# Design review: an antibody Fv against YebV

A loop tryptophan is the most distinctive residue of this site on YebV, an uncharacterized protein from Escherichia coli. The site also includes a glycine-alanine turn, a helical glutamine and several acidic side chains. All structures and outcomes here are computed, and none rests on a binding measurement.

Target sequence: MKTSVRIGAFEIDDGELHGESPGDRTLTIPCKSDPDLCMQLDAWDAETSIPALLNGEHSVLYRTRYDQQSDAWIMRLA

Starting Fv: VH: QVQLVQSGAEVKKPGASVKVSCKAFGYTSTKYDDHWVRQAPGQGLEWVGWINPDNGDTNYAQKFQGRVTMTRDTSISTAYMELSRLRSDDTAVYYCARANRRSLGDYIWGQGTMVTVSS VL: DIQMTQSPSSVSASVGDRVTIACRASESVFRMLNWYQQRPGKAPQLLIYAASRLQSGVPSRFSGSGSGTDFTLTINSLQPEDFATYYCQQLATETFTFGGGTKLEIK

The two are predicted to dock like this:
Amino acid sequence: MKTSVRIGAFEIDDGELHGESPGDRTLTIPCKSDPDLCMQLDAWDAETSIPALLNGEHSVLYRTRYDQQSDAWIMRLA
Amino acid sequence: QVQLVQSGAEVKKPGASVKVSCKAFGYTSTKYDDHWVRQAPGQGLEWVGWINPDNGDTNYAQKFQGRVTMTRDTSISTAYMELSRLRSDDTAVYYCARANRRSLGDYIWGQGTMVTVSS
Amino acid sequence: DIQMTQSPSSVSASVGDRVTIACRASESVFRMLNWYQQRPGKAPQLLIYAASRLQSGVPSRFSGSGSGTDFTLTINSLQPEDFATYYCQQLATETFTFGGGTKLEIK
């Protein structure tokens, strides 16, 4: 499901939200169209909470892993 | 090439409202937020809030919640900031700034608008 | 809102000196931090973005470093035109707070 994602000053429109249950949801942030945000994500750690807006709704993200096949960061929703 | 031009200086009495405009020239993109930043005489910069001109979404600094309203008119490429219930400590230069949502390096400032609140 | 603390609040230096200005965030802002130069009577201008990237037209004597909570702006070989106030700003959260500023005075 495509999702508008705002993290700080960045906004992208090609995030992909996966999963149905609380604690099981992940967000994929593609890097091809958003290289500056992805470079910022590379500098983060998995323990730091990241406030975000997903389709205008407040959420908190955690960085989990970079997926080399899709060239994307995988984020976990809190 | 890209330029932000703000409305002229204003003198207001305490309790009044002020509405400052910011017109953009030379823009062809919709991937920007319009920010408002103020600076009291001799003081530092203070972020007031932003508006996304595409959808009208706003976010305000906690200090200004309930007193500030940001709007836009996309047909004339103009953003507005209205501050109500003015106090003497609202005396400041109010800047608009346009920030690219995809790059931190694309950040343009207006010339500023002096707002003076005195009795 | 994230607190941004700059130090020192002012500094006096001579032409040719190296000056270092610090900016600390109350929580991690990653590398989403900009530095601005403001000359007296003028609007601020972007100097450094994303912690360490120089804006087009900015002399190479300016540099920025840091990530997370601790950031620095360094001016190598200070010039007379560098007399100004410098601000950091975080752009990582829902509000985009500025540091208190550092006024650079030329001796």
């Amino acid at each position: 499901m495509k999702t508008s994602v705002r993290i700080g000053a960045f906004e992208i429109d090609d995030g992909e939200l996966h999963g149905e249950s609380p604690g099981d949801r992940t967000l994929t942030i593609p890097c091809k169209s958003d290289p500056d945000l992805c470079m910022q994500l590379d500098a983060w750690d998995a323990e730091t909470s990241i406030p975000a807006l997903l389709n205008g709704e407040h959420s908190v993200l955690y960085r989990t892993r970079y997926d080399q096949q899709s060239d994307a960061w995988i984020m976990r929703l809190a | 090439q890209v330029q932000l031009v703000q409305s002229g200086a204003e003198v207001k009495k305490p309790g009044a409202s002020v509405k400052v405009s910011c017109k953009a020239f030379g823009y062809t993109s919709t991937k920007y937020d319009d920010h408002w930043v103020r600076q009291a005489p001799g003081q530092g910069l203070e972020w007031v809030g932003w508006i996304n001109p595409d959808n009208g979404d706003t976010n305000y600094a906690q200090k200004f919640q309930g007193r500030v309203t940001m709007t836009r008119d996309t047909s004339i490429s103009t953003a507005y900031m209205e501050l109500s219930r003015l106090r003497s400590d609202d005396t400041a230069v109010y800047y608009c700034a346009r920030a690219n949502r995809r790059s931190l390096g694309d950040y343009i400032w207006g010339q500023g608008t002096m707002v003076t609140v005195s009795s | 809102d994230i607190q941004m603390t700059q130090s020192p609040s002012s500094v006096s230096a001579s032409v040719g000196d190296r000056v270092t200005i610090a900016c600390r965030a109350s929580e991690s802002v990653f590398r989403m931090l900009n530095w601005y130069q403001q000359r007296p009577g003028k609007a601020p201008q972007l100097l450094i973005y994303a912690a360490s990237r120089l804006q087009s037209g900015v002399p190479s004597r300016f540099s920025g470093s840091g990530s997370g909570t601790d950031f620095t702006l360094t001016i190598n070989s200070l010039q007379p035109e560098d007399f100004a106030t410098y601000y950091c700003q975080q752009l990582a959260t829902e509000t985009f707070t500025f540091g208190g500023g550092t006024k650079l005075e030329i001796k």

Numbering is sequential along each chain. Binder residues are marked VH or VL, and all other numbered residues belong to YebV. Each mutant is built on and compared with the reference, meaning the best design so far.

In the starting model, VH supplies most of the charge pairing: VH Asp33 meets Arg6, while VH Arg101 and VH Arg102 face acidic residues. VL covers the Gly8-Ala9 turn, the helical surface around Gln40 and the tryptophan, Trp44.

## 1. VL Leu91Trp

VL Leu91Trp is predicted to destabilize the complex strongly. This CDR-L3 leucine rests against Ala9, and their backbones share a hydrogen bond. The mutant has no reliable pose, but a plausible inference is that an indole is too bulky for such a close approach.

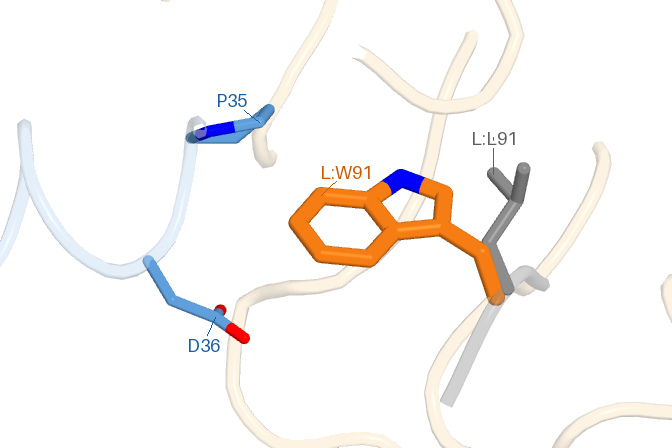
VL Leu91Trp near target Pro35 and Asp36, with the old binder overlaid on the new pose, the old side chain gray, the new one orange and target residues blue. Here and below, any dashes link polar atoms that lie close in one sampled model; only those that persist from model to model count as bonds in the text.

## 2. VL Arg31Gln/Thr93Lys/Glu94Tyr

Together, VL Arg31Gln/Thr93Lys/Glu94Tyr are predicted to be harmful. In the reference, VL Arg31 touches Ala43 and bonds through its backbone to Gln40, VL Thr93 grazes Gly8, and VL Glu94 hydrogen-bonds to His58. The new contacts are uncertain, and the loss cannot be assigned to one mutation.

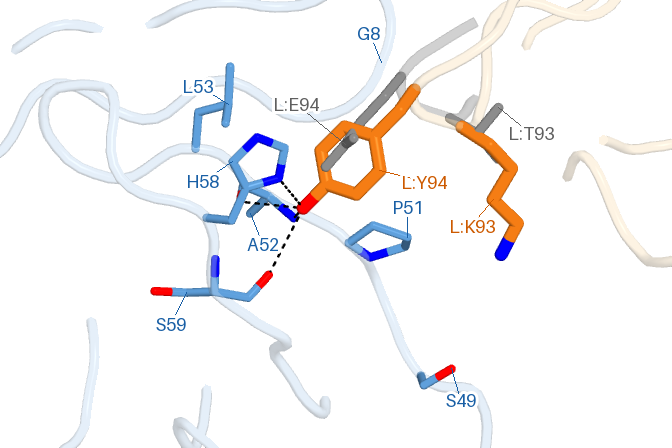
VL Thr93Lys/Glu94Tyr with target residues including Gly8, Pro51 and His58.

## 3. VH Arg102Leu

The prediction for VH Arg102Leu is a much less stable complex. The CDR-H3 arginine forms salt bridges with Asp13 and Asp34, bonds to the Glu11 backbone and lies against Ile12. The mutant cannot be placed with confidence; leucine offers neither charge nor side-chain donors, which probably suits this acidic patch poorly.

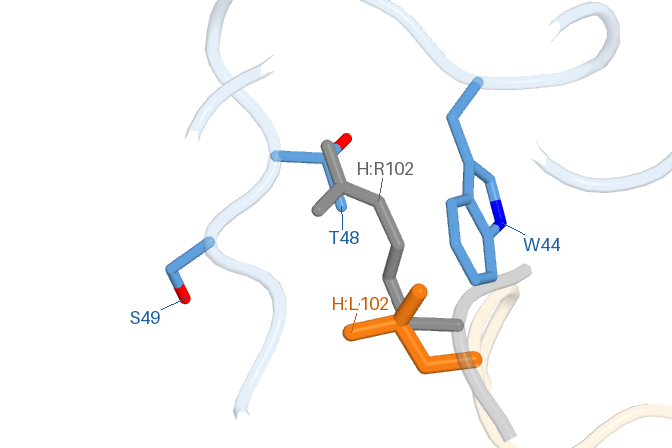
VH Arg102Leu near target Trp44, Thr48 and Ser49, with the old binder overlaid on the new pose.

## 4. VL Arg53Asn

VL Arg53Asn is predicted to be harmless but brings no gain, so it is not kept. The CDR-L2 arginine pairs with Asp36 and touches Met39, whereas the shorter asparagine finds no lasting partner. Elsewhere, VL Met32 gains contact with Gly8, VL Arg31 loses its bond to Gln40, and VL Phe96 stops packing against Ala9. The salt bridge appears dispensable.

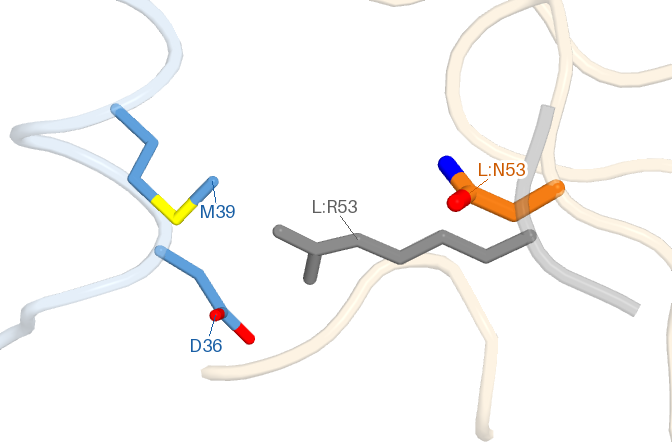
VL Arg53Asn with target Asp36 and Met39.

## 5. VL Arg31Leu

In CDR-L1, VL Arg31Leu is predicted to destabilize the complex. Leucine could in principle keep both the backbone bond to Gln40 and the packing against Ala43, yet no dependable pose emerges. The contacts do not explain this preference for arginine.

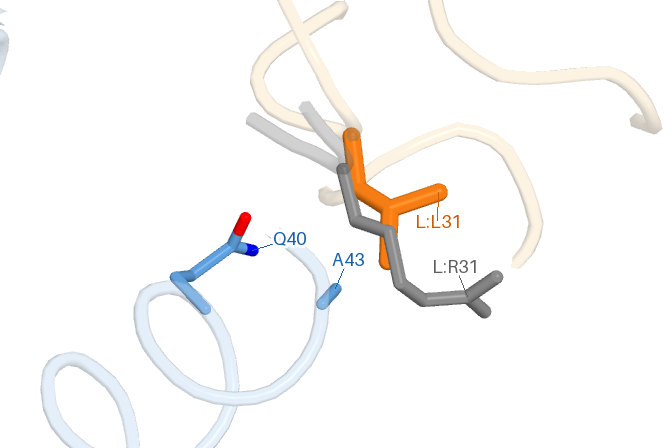
VL Arg31Leu with target Gln40 and Ala43.

## 6. VL Phe30Ser/Arg53Tyr/Thr93Tyr

The combination VL Phe30Ser/Arg53Tyr/Thr93Tyr is predicted to be harmful. It removes the ring lying against Trp44 and Thr48, takes away the charge facing Asp36, and adds bulk near Gly8. With the mutant's placement unclear, these effects cannot be separated.

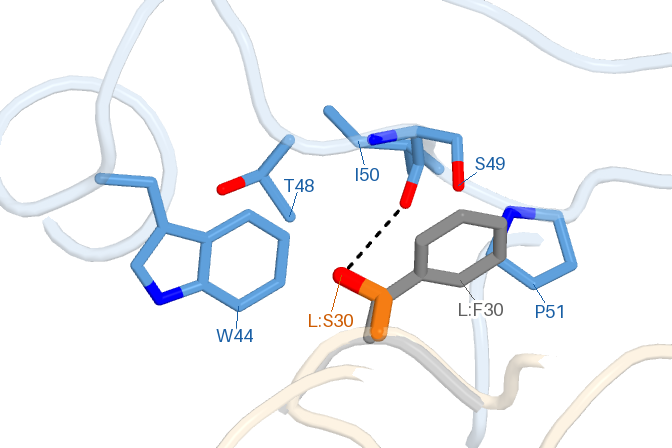
VL Phe30Ser near target Trp44, Thr48 and Pro51, with the old binder overlaid on the new pose.

## 7. VH Asn100Ser/Leu104Pro and VL Leu91Ala

VH Asn100Ser/Leu104Pro with VL Leu91Ala is predicted to be very harmful. In the reference, VH Asn100 only brushes Ala9, while VH Leu104 covers Phe10 and VL Leu91 covers Ala9. No trustworthy pose results. Lost hydrophobic packing or a proline-distorted CDR-H3 could be responsible, but neither is tested alone.

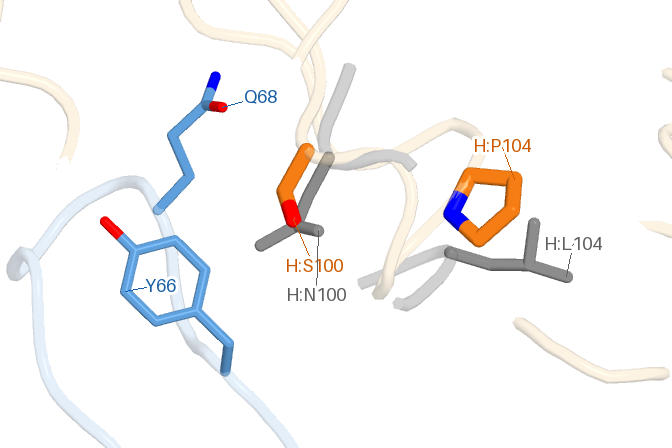
VH Asn100Ser/Leu104Pro near target Tyr66 and Gln68, with the old binder overlaid on the new pose.

## 8. VL Glu94Ile

A less stable complex is predicted for VL Glu94Ile. The CDR-L3 glutamate hydrogen-bonds to His58, which a hydrocarbon side chain cannot do. That loss is a likely cause, although the new arrangement is unresolved.

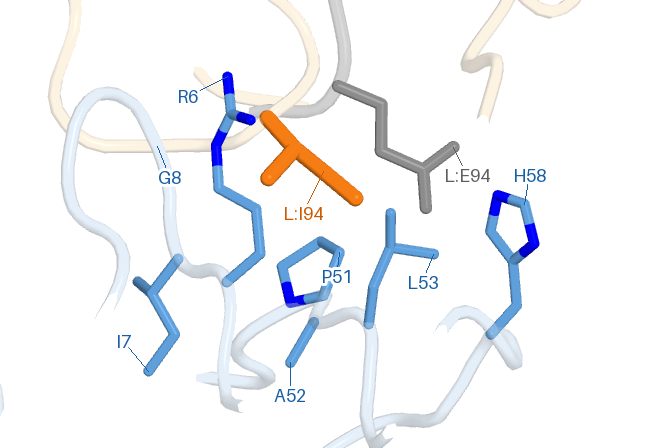
VL Glu94Ile with target residues including Pro51, Leu53 and His58.

## 9. VL Phe96Leu

VL Phe96Leu is predicted to be neutral, and the reference stands. The CDR-L3 phenylalanine packs against Gly8 and Ala9, which leucine scarcely reaches, while VH Arg102 gains packing against Asp34. An aromatic ring seems unnecessary here.

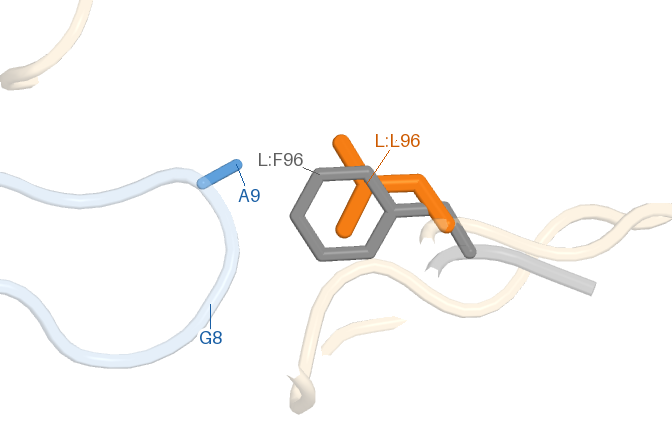
VL Phe96Leu with target Gly8 and Ala9.

## 10. VL Phe96Pro

At the same position, VL Phe96Pro is predicted to destabilize the complex severely, leaving no credible pose. Leucine gives up most of the contact with Gly8 and Ala9 at no evident cost, so proline's constraint on the loop backbone is the likelier problem.

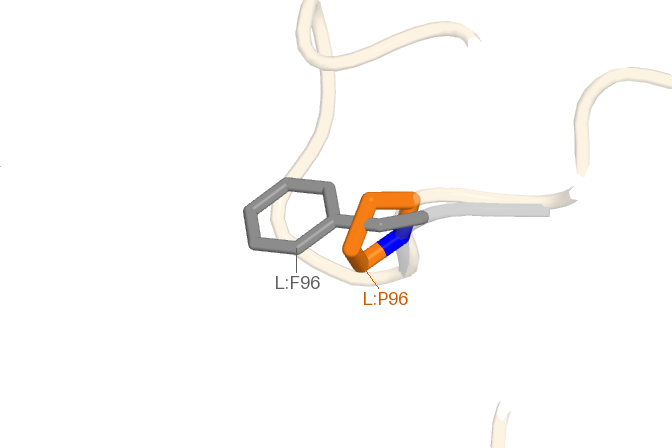
VL Phe96Pro with the old binder overlaid on the new pose and no target residue close enough to draw.

## 11. VH Ser103Asn

VH Ser103Asn is predicted to be harmful. This CDR-H3 serine only skims Phe10 and Asp36, and the asparagine's partners are uncertain. Contacts explain little here, though the loop may lack room for a larger residue.

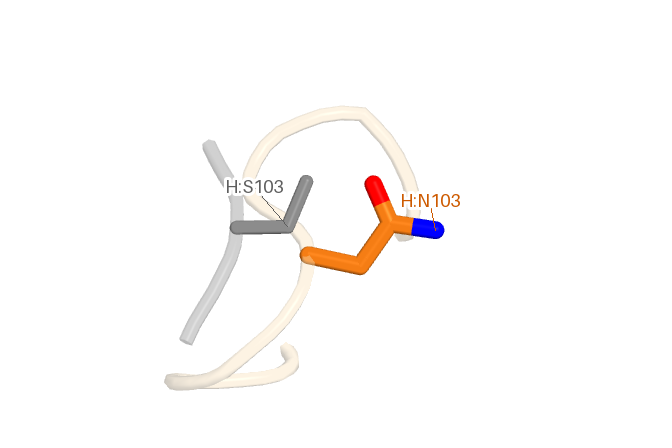
VH Ser103Asn with the old binder overlaid on the new pose and no target residue within drawing range.

## 12. VL Met32Trp

Strong destabilization is predicted for VL Met32Trp. The CDR-L1 methionine fits against Phe10 and Gln40, with a backbone hydrogen bond to the latter. The mutant finds no convincing placement, perhaps because a rigid indole cannot fit where a flexible chain does.

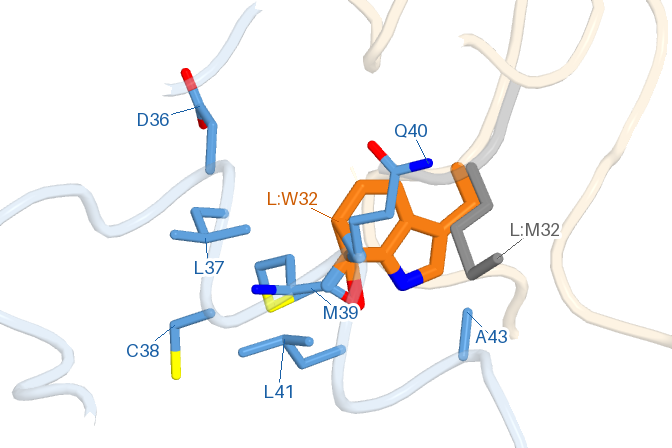
VL Met32Trp near target Asp36, Met39 and Gln40, with the old binder overlaid on the new pose.

## 13. VL Ala50Ile

VL Ala50Ile is predicted to destabilize the complex. The CDR-L2 alanine makes only glancing contact with Gln40. A branched replacement may crowd the helix or neighbouring binder loops, but the pose is too doubtful to tell.

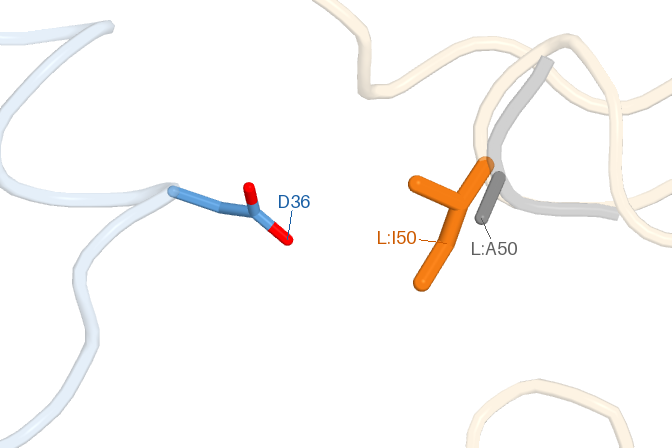
VL Ala50Ile near target Asp36, with the old binder overlaid on the new pose.

## 14. VL Glu94Val

The mutation VL Glu94Val is predicted to be harmful. Like isoleucine, valine cannot hydrogen-bond to His58 through its side chain and gives no well-defined complex. The two results suggest that this position needs a polar or acidic group.

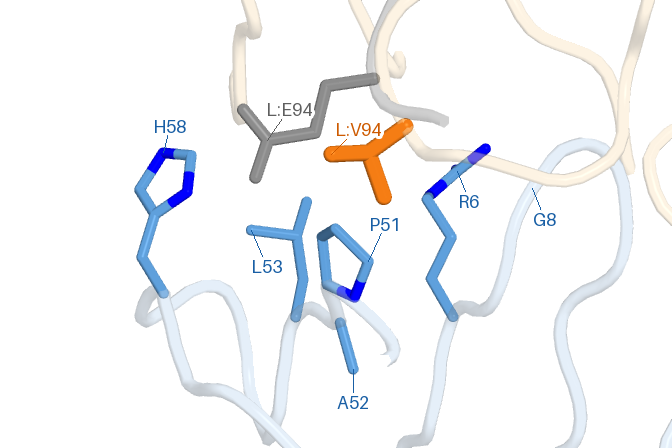
VL Glu94Val with target residues including Pro51, Leu53 and His58.

## 15. VL Phe30Asn

VL Phe30Asn is predicted to stabilize the complex, and this mutant becomes the reference. The CDR-L1 phenylalanine lies against Trp44 and Thr48. Asparagine keeps contact with Trp44, adds Ala43, and hydrogen-bonds to both the backbone and side chain of Gln40. The small amide probably gains by satisfying polar groups that a phenyl ring cannot.

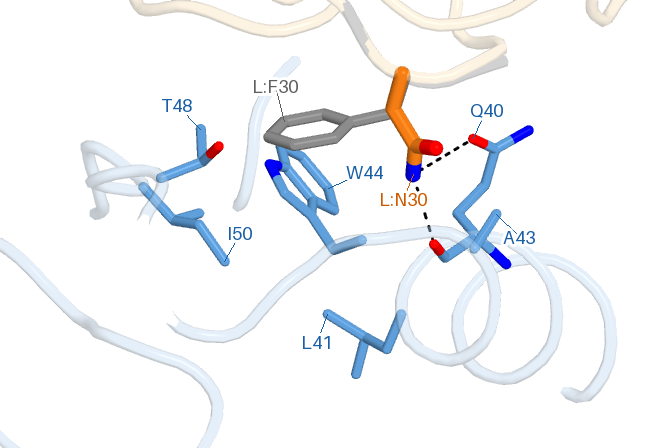
VL Phe30Asn with target residues including Gln40, Ala43, Trp44 and Thr48.

## 16. VH Arg102Lys and VL Ala92Leu/Thr93Tyr

VH Arg102Lys with VL Ala92Leu/Thr93Tyr is predicted to stabilize the complex greatly, and all three mutations are carried forward. In the preceding reference, VH Arg102 bonds to the backbones of Glu11 and Ser33 and leans on Asp34. Lysine instead forms a salt bridge with Asp34, retaining the charge that leucine lacks in mutant 3.

In CDR-L3, VL Ala92 hardly reaches Gly8, whereas leucine packs against Trp44 and Pro51. VL Tyr93 contacts Pro51, as the threonine does by this stage, and VL Asn30 loses contact with Ala43. Added hydrophobic burial is a reasonable explanation, but no mutant isolates any of these changes.

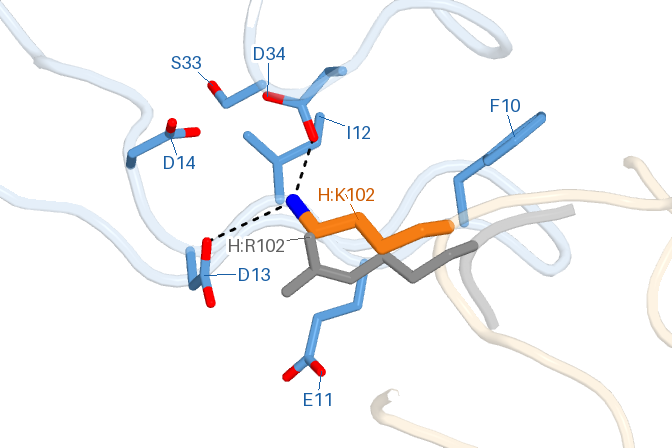
VH Arg102Lys with target residues including Glu11, Asp13, Ser33 and Asp34.

## 17. VH Asn100Ser

On its own, VH Asn100Ser is predicted to be slightly helpful, and it is kept. Both side chains merely graze Ala9. VH Lys102 trades its Asp34 salt bridge for a bond to the Ser33 backbone, and VL Arg53 loses contact with Met39. These shifts do not clearly explain the small gain. The result does suggest that mutant 7 suffers from its other mutations, although the background differs.

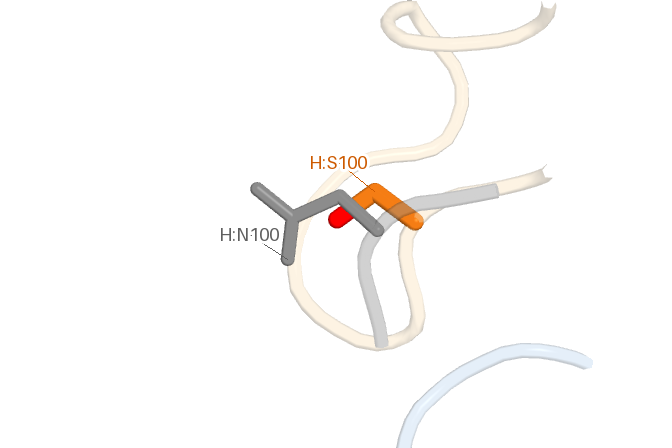
VH Asn100Ser, with no target residue near enough to draw.

## The resulting design

The best design overall carries VH Asn100Ser/Arg102Lys and VL Phe30Asn/Ala92Leu/Thr93Tyr. It is predicted to form a much more stable complex than the starting Fv, and its interface is modelled with confidence.

Final Fv: VH: QVQLVQSGAEVKKPGASVKVSCKAFGYTSTKYDDHWVRQAPGQGLEWVGWINPDNGDTNYAQKFQGRVTMTRDTSISTAYMELSRLRSDDTAVYYCARASRKSLGDYIWGQGTMVTVSS VL: DIQMTQSPSSVSASVGDRVTIACRASESVNRMLNWYQQRPGKAPQLLIYAASRLQSGVPSRFSGSGSGTDFTLTINSLQPEDFATYYCQQLLYETFTFGGGTKLEIK

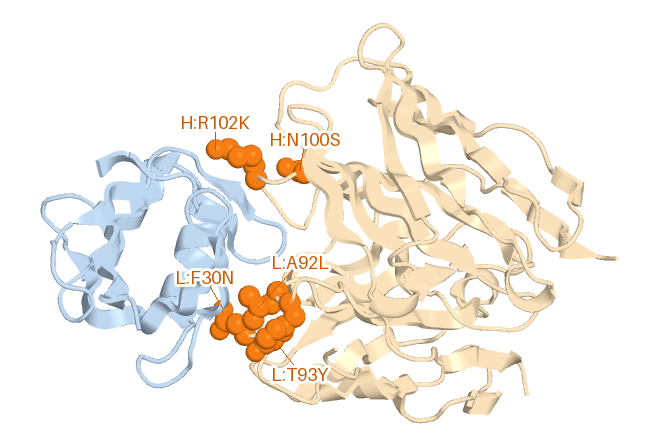
The whole final complex, with YebV pale blue, the binder pale orange and side chains that differ from the start as orange spheres.

## What YebV wants from a binder

Around Gln40 and Trp44, the predictions favor a small amide at VL 30, arginine at VL 31 and flexible methionine at VL 32. They also favor leucine at VL 92 and tyrosine at VL 93 over Pro51, at least together with lysine at VH 102. Positive charge at VH 102 appears to matter more than any particular salt bridge. VL Leu91 against Ala9 and VL Glu94 against His58 are both worth keeping.

The modelled interface also includes VH Asp33 and VH Trp50 on Arg6, VH Arg101 on Glu11, VH Lys31 on Asp13 and VH Leu104 on Phe10, though none is tested individually. VL 53 tolerates asparagine, and VL 96 tolerates leucine.

The predictions disfavor tryptophan at VL 32 or VL 91, proline at VL 96, and larger residues in place of VL Ala50 or VH Ser103. They also argue against exchanging the charged side chains at VL 31, VL 94 or VH 102 for aliphatic ones.